# Mutating a minibinder against NfuA

The target is the 4Fe-4S-binding domain of the Fe-S cluster biogenesis protein NfuA from Actinomycetes.

Target sequence: MTIDQAQLEQLKQTLQADDYRLDVDVQGDSADVAIVAGPDACEECLVPKPLMQSMLAPVLGVQPDSIRLTYPTDKA

Starting binder sequence: NDIREIFEKIKDILERVFDKHKKYARFLIRFLDLLKEQNNEKFLETAAKIFKAIIEITGDEEIREAYKELEEILQ

In silico complex, binder last:
């Protein structure tokens, strides 16, 4: 199980440019990933969840379907 | 073989694929630009993985052709 820290940091920096924070918790063969919007974030600027999962999977060392991805638009 | 030229091709392709979602292209291009400045080999690898994911999601033939070009360069 190998996380690519360099690519993870690049993805975090890319999200921070649009005022998003990336919180990652890898649990064996699965991962919980939350994207948290700042006050100036543009929710329409996030790529579709399937694409985000596909980008994250090799970075986190898990399968795309094993990523529980939460976008800011998911909350009540 | 010129990394700058390759990046410009990738940028153009992403802008065309996401013409109605230009902010998606902007996000992907920004990420790849950061990698290009740090590590050319990692940049090429990551670009190929992104194109593969887009192919699987959309089935776009232009991305499929671009992925084959990247794969040849990585050999």
């Amino acid at each position: 199980m190998t996380i690519d820290q360099a690519q993870l940091e690049q993805l975090k920096q890319t999200l921070q440019a649009d005022d998003y924070r990336l919180d990652v918790d890898v649990q064996g063969d699965s991962a919980d990933v939350a994207i948290v919007a700042g006050p100036d974030a543009c929710e329409e600027c996030l790529v579709p969840k399937p694409l985000m999962q596909s980008m994250l999977a090799p970075v986190l060392g898990v399968q795309p379907d094993s990523i529980r991805l939460t976008y800011p638009t998911d909350k009540a | 073989n010129d990394i700058r030229e390759i990046f410009e091709k990738i940028k153009d392709i992403l802008e065309r694929v996401f013409d109605k979602h230009k902010k998606y292209a902007r996000f992907l291009i920004r990420f790849l630009d950061l990698l290009k400045e740090q590590n050319n080999e990692k940049f090429l690898e990551t670009a190929a993985k992104i194109f593969k994911a887009i192919i699987e999601i959309t089935g776009d033939e232009e991305i499929r052709e671009a992925y084959k070009e990247l794969e040849e360069i990585l050999q």

All structures and binding effects described here are computed, not measured.

## The surface around target Leu51 and Met55

The first design carries F18I/R26K. Binder Phe18, in helix 1, grazes target Leu51, while Arg26, in helix 2, forms a salt bridge with target Asp18. Versus the starting design, which serves as the baseline, the pair is predicted to bind worse. No reliable bound arrangement emerges, so contacts cannot show which mutation is responsible.

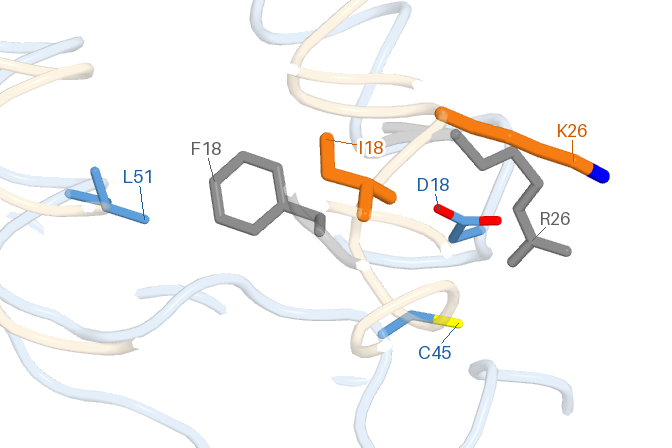
F18I/R26K near target Asp18, Cys45 and Leu51, with old side chains in gray, new ones in orange and target residues in blue. In every panel, a dashed line is a polar contact in that particular model; the discussion ignores those that don't recur across predictions.

I54Y changes a helix 3 isoleucine that rests against target Leu51. One would expect this variant to bind more weakly than the baseline. Its placement on the target is uncertain; tyrosine may be too bulky for a site that suits a compact aliphatic group.

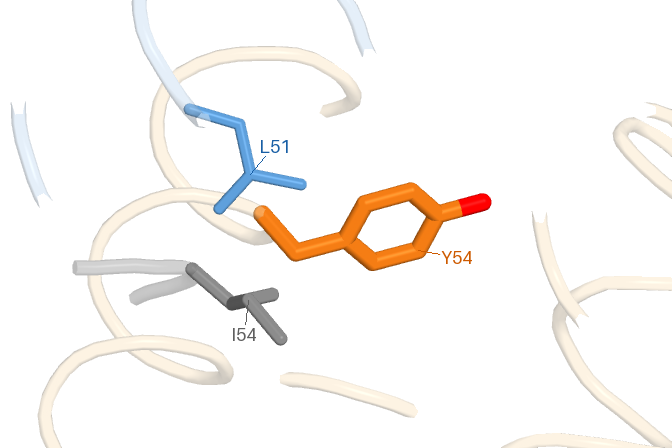
I54Y beside target Leu51.

F31T removes a helix 2 ring that contacts target Gln10, Leu11, Thr14 and Met55. Once it is introduced, the binder becomes weaker in the prediction. The complex cannot be modelled with confidence, but threonine is probably too short to cover this patch.

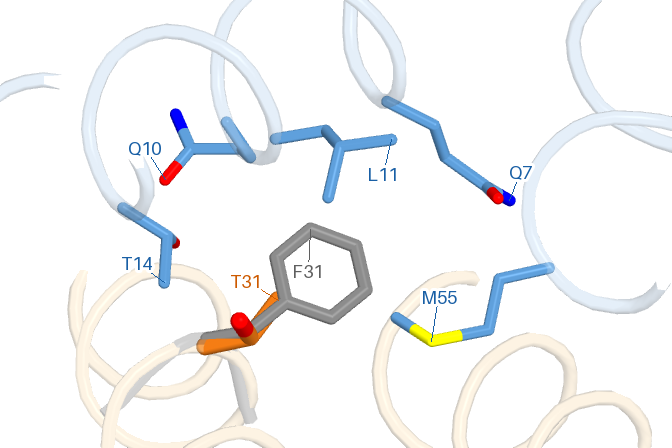
F31T, overlaid on the baseline pose, with target Gln10, Leu11, Thr14 and Met55.

## The target loop and its neighboring helices

Y24Q replaces a helix 2 tyrosine lying against target loop residues Leu46, Val47 and Pro48. Versus the baseline, Y24Q is predicted to bind better. Gln24 keeps contact with Leu46 and Val47 and adds a hydrogen bond to the Leu46 backbone. Loops often leave backbone groups free to pair with an amide, which may explain the gain. This design becomes the baseline.

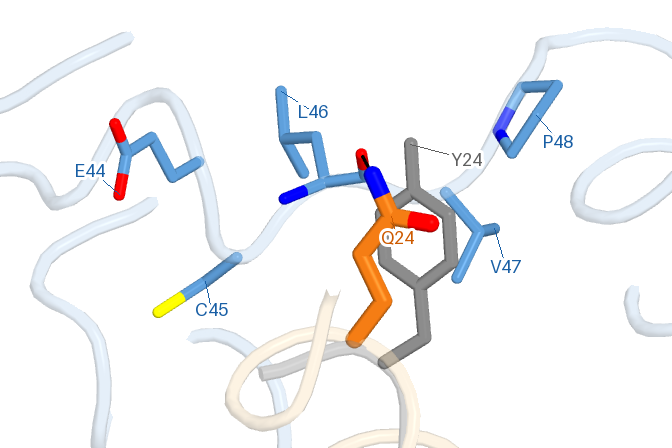
Y24Q beside target Leu46, Val47 and Pro48.

F31N/I57P alters binder Phe31, now touching target Leu11 and Met55, and binder Ile57, touching target Pro48. One would expect this design to bind far more weakly than the baseline. It has no dependable pose. Asparagine gives up nonpolar surface and proline can distort helix 3, so either could contribute.

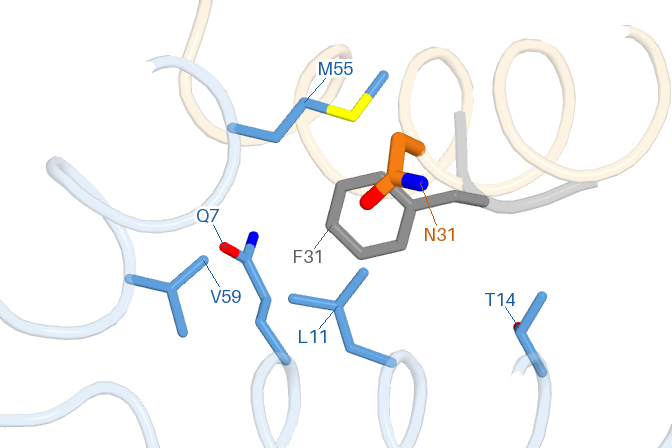
F31N near target Leu11, Thr14 and Met55.

F18V/L28M changes binder Phe18, at the fringe of target Leu51, and Leu28, which nestles against target Val47, Leu51 and Met55. With both introduced, predicted binding becomes much weaker, and the bound geometry is unresolved. Flexible methionine may fit less snugly, or valine may support the binder's fold less well. Both designs that shrink Phe18 lose ground, but neither isolates it.

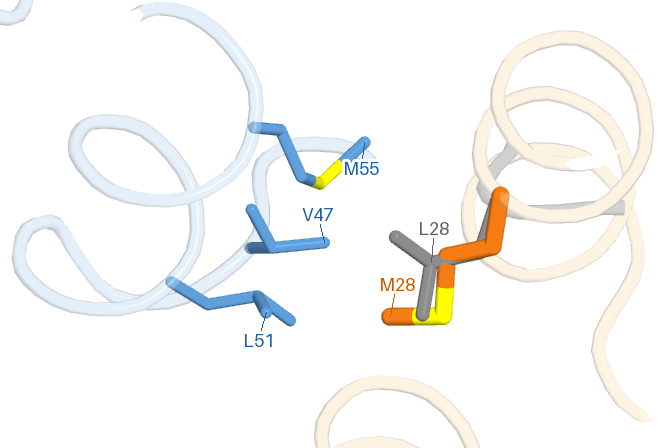
L28M among target Val47, Leu51 and Met55.

## The helix 3 rim and the outer surface

A53K lengthens a helix 3 alanine that touches target Leu51. Versus the baseline, it is predicted to bind about equally well. Lys53 retains Leu51 and reaches target Ser54, while binder Lys23 gains contact with target Cys42. The rim seems to have room for a long side chain without rewarding it, and the mutation is not kept.

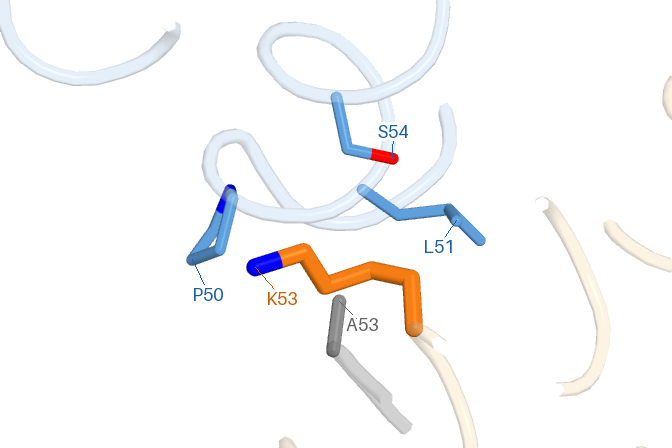
A53K near target Pro50, Leu51 and Ser54.

E72R reverses a charge in helix 4, at a position with no persistent target contact. One would expect the variant to bind about as tightly as the baseline. Arg72 also stays clear of the target, which probably explains the tolerance, although binder Lys23 again picks up target Cys42. The baseline still carries only Y24Q.

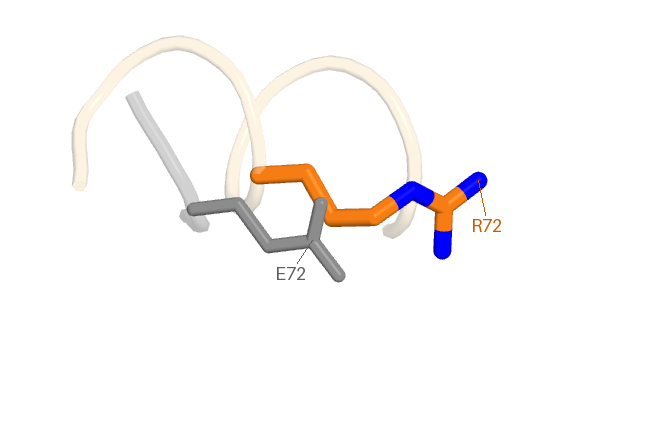
E72R, with the old binder overlaid on the new pose and no target residue close enough to draw.

## The helix 2 face and its flanks

In F31Y/K49N, the residues replaced are binder Phe31, against target Leu11 and Met55, and Lys49 of helix 3, which brushes target Ser54 and Pro58. Once both mutations are introduced, the binder is predicted to become much tighter. Tyr31 contacts target Gln10, Leu11, Thr14 and Met55 and hydrogen bonds to Gln7, while Asn49 bonds to the target Ser54 backbone. Elsewhere, binder Asn39 bonds to target Gln10, binder Lys23 meets target Cys42, and binder Phe27 loses target Met55.

Tyrosine plausibly suits a nonpolar patch with a polar border because it keeps the ring and adds a hydroxyl. Asn49 has a new bond too, however, so the credit cannot be divided. Both mutations join Y24Q in the baseline.

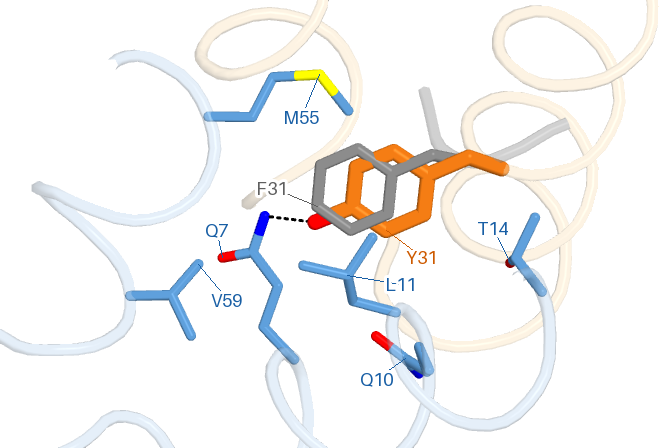
F31Y with target Gln7, Gln10, Leu11, Thr14 and Met55.

F27N replaces the helix 2 ring seated among target Thr14, Leu15, Val47 and Met52. Versus the new baseline, it is predicted to bind far worse. Asn27 keeps Leu15 and hydrogen bonds to target Asp18 and the Cys45 backbone. Other contacts shift, and the links from binder Lys23 to target Glu44 and binder Tyr31 to target Gln7 disappear. The new polar bonds apparently cannot repay the loss of a ring in a largely hydrophobic pocket.

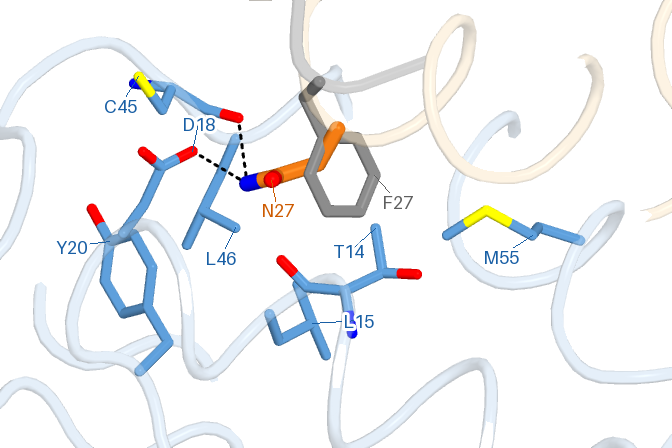
F27N near target Thr14, Leu15, Asp18 and Cys45.

Q38S shortens a glutamine at the end of helix 2 that only skims target Gln10 and Gln13. One would expect binding about as tight as the baseline's. Ser38 hydrogen bonds to Gln10, but binder Asn39 lets go of that residue. One bond seems simply to replace another, and Gln38 is retained.

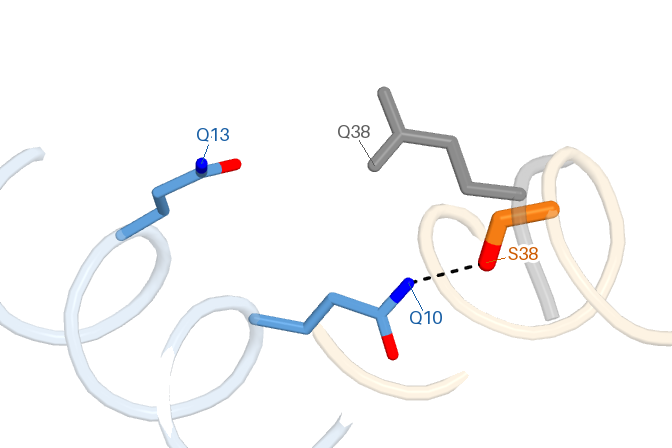
Q38S beside target Gln10 and Gln13.

F27Q puts glutamine in place of the ring that touches target Thr14, Leu15, Val47 and Met52. With this mutation, the binder becomes much weaker in the prediction. Gln27 bonds to target Asp18 but holds none of the ring's contacts, and binder Asn39 and Asn49 lose their hydrogen bonds to the target. A longer amide evidently still lacks the nonpolar bulk this pocket favors.

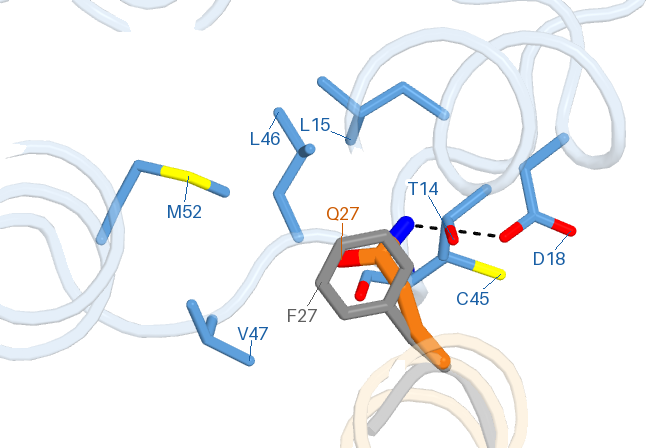
F27Q with target Leu15, Asp18, Val47 and Met52.

## The edges of the interface

K36H/A53K combines a mutation at binder Lys36, which has no lasting target contact, with one at Ala53, which now lightly touches target Leu51 and Ser54. Versus the baseline, the pair is predicted to bind worse. His36 remains off the interface, Lys53 lies against target Pro50, Leu51 and Ser54, and binder Gln38 replaces Asn39 in bonding to target Gln10. These contacts do not clearly explain the loss. Since A53K alone is neutral on the earlier baseline, histidine's lower helix propensity is one possible cause.

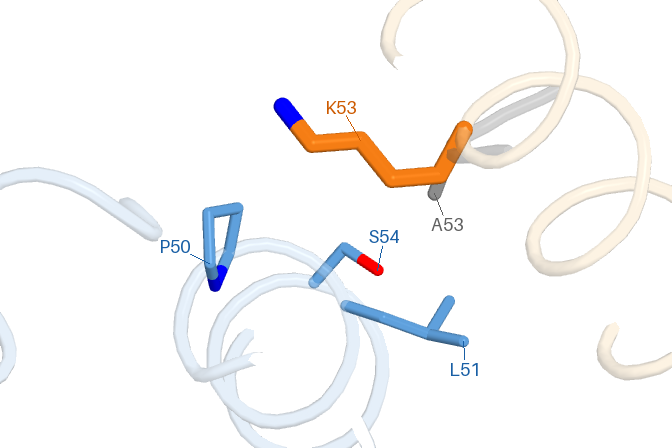
A53K against target Pro50, Leu51 and Ser54.

R30K exchanges a helix 2 arginine that forms a salt bridge with target Asp18. One would expect this design to match the baseline closely in affinity. Lys30 preserves the bridge, suggesting that positive charge matters more here than the group carrying it. The baseline keeps Arg30.

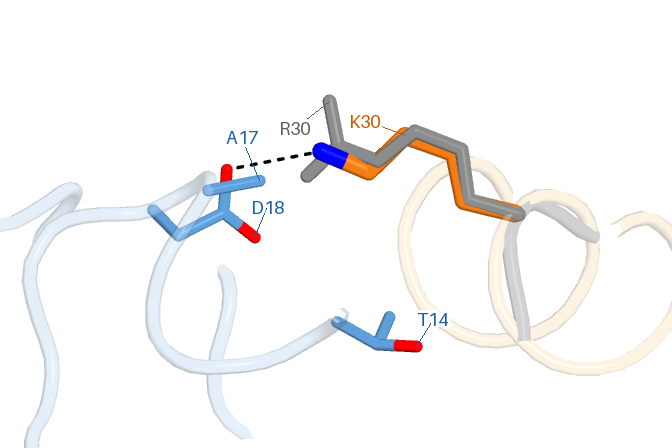
R30K near target Thr14, Ala17 and Asp18.

L35H replaces a helix 2 leucine that leans on target Gln7 and Gln10. Once it is introduced, predicted binding weakens. His35 touches and hydrogen bonds to both glutamines, while target Gln10 again trades binder Asn39 for Gln38. Polar groups must shed water to pair at an interface, and the added bonds may not cover that cost. Leu35 stays.

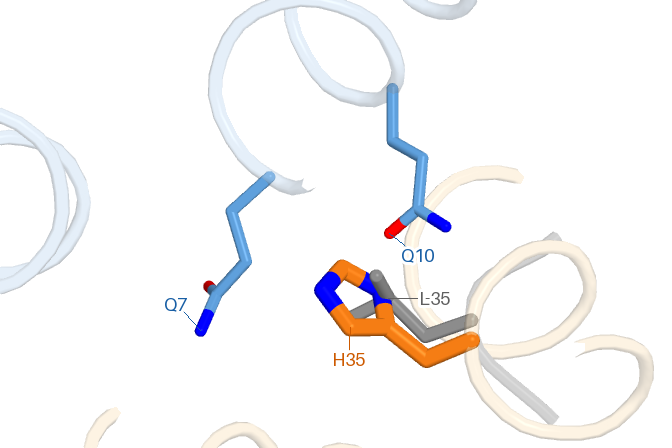
L35H beside target Gln7 and Gln10.

I13V/A53K trims binder Ile13, a helix 1 residue without stable target contact, and extends Ala53 from its glancing contact with target Leu51 and Ser54. Versus the baseline, the design is predicted to bind about equally well. Val13 stays off the target, Lys53 reaches target Pro50, Leu51 and Ser54, and binder Lys23 loses its salt bridge to target Glu44. Extra rim contact again brings no apparent net benefit, and neither mutation is kept.

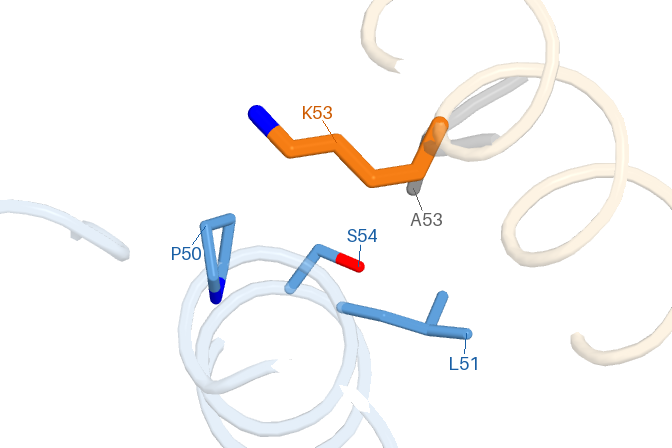
A53K alongside target Pro50, Leu51 and Ser54.

## The aromatic pair on helix 2

F27S/Y31F changes binder Phe27, set among target Thr14, Leu15, Val47 and Met52, and Tyr31, which bonds to target Gln7 and covers the patch around Leu11. One would expect this variant to bind far more weakly than the baseline. Ser27 only hydrogen bonds to target Asp18, which loses its salt bridge with binder Arg26. Phe31 keeps the packing but not the Gln7 bond. Given the other mutations at position 27, the emptied pocket is a likely contributor, though the cost of removing the hydroxyl cannot be separated from it.

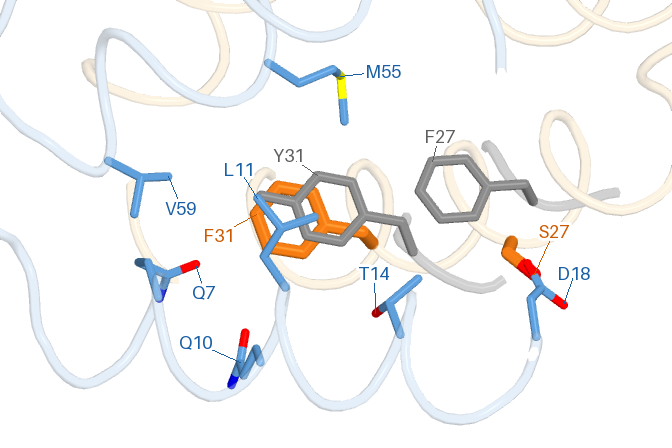
F27S/Y31F with target Gln7, Leu11, Thr14, Asp18 and Met55.

## The whole interface

The best design carries Y24Q/F31Y/K49N. It is predicted to bind far better than the starting binder, and its interface is modelled with confidence.

Final binder sequence: NDIREIFEKIKDILERVFDKHKKQARFLIRYLDLLKEQNNEKFLETAANIFKAIIEITGDEEIREAYKELEEILQ

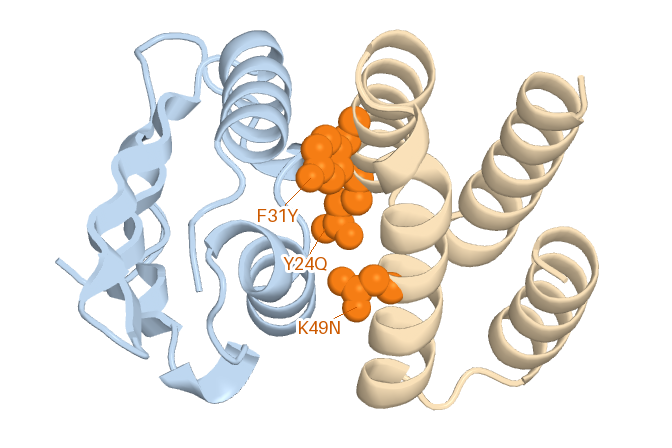
The final complex, with the target in pale blue, the binder in pale orange and the side chains of Y24Q/F31Y/K49N as orange spheres.

The predictions favor a hydrophobic center built on binder helix 2. Phe27 fills the pocket by target Leu15, Val47 and Met52, an aromatic ring at position 31 covers target Leu11 and Met55, and Leu35 lies against the target's glutamines. Binder Leu28, with Ile50, Ile54 and Ile57 from helix 3, supplies aliphatic packing around target Leu51 and Met55.

Around that center, they favor well-placed polar groups: binder Gln24 for the target Leu46 backbone and, as a pair, Tyr31 and Asn49 for target Gln7 and the Ser54 backbone. Positive side chains at binder positions 23, 26, 30 and 42 meet target Glu44, Asp18 and Asp4, with either arginine or lysine serving at 30.

They disfavor small or polar nonaromatic replacements at binder positions 27 and 31, tyrosine at 54 and histidine at 35. On this target, an added hydrogen bond appears to be a poor trade when it costs central nonpolar packing.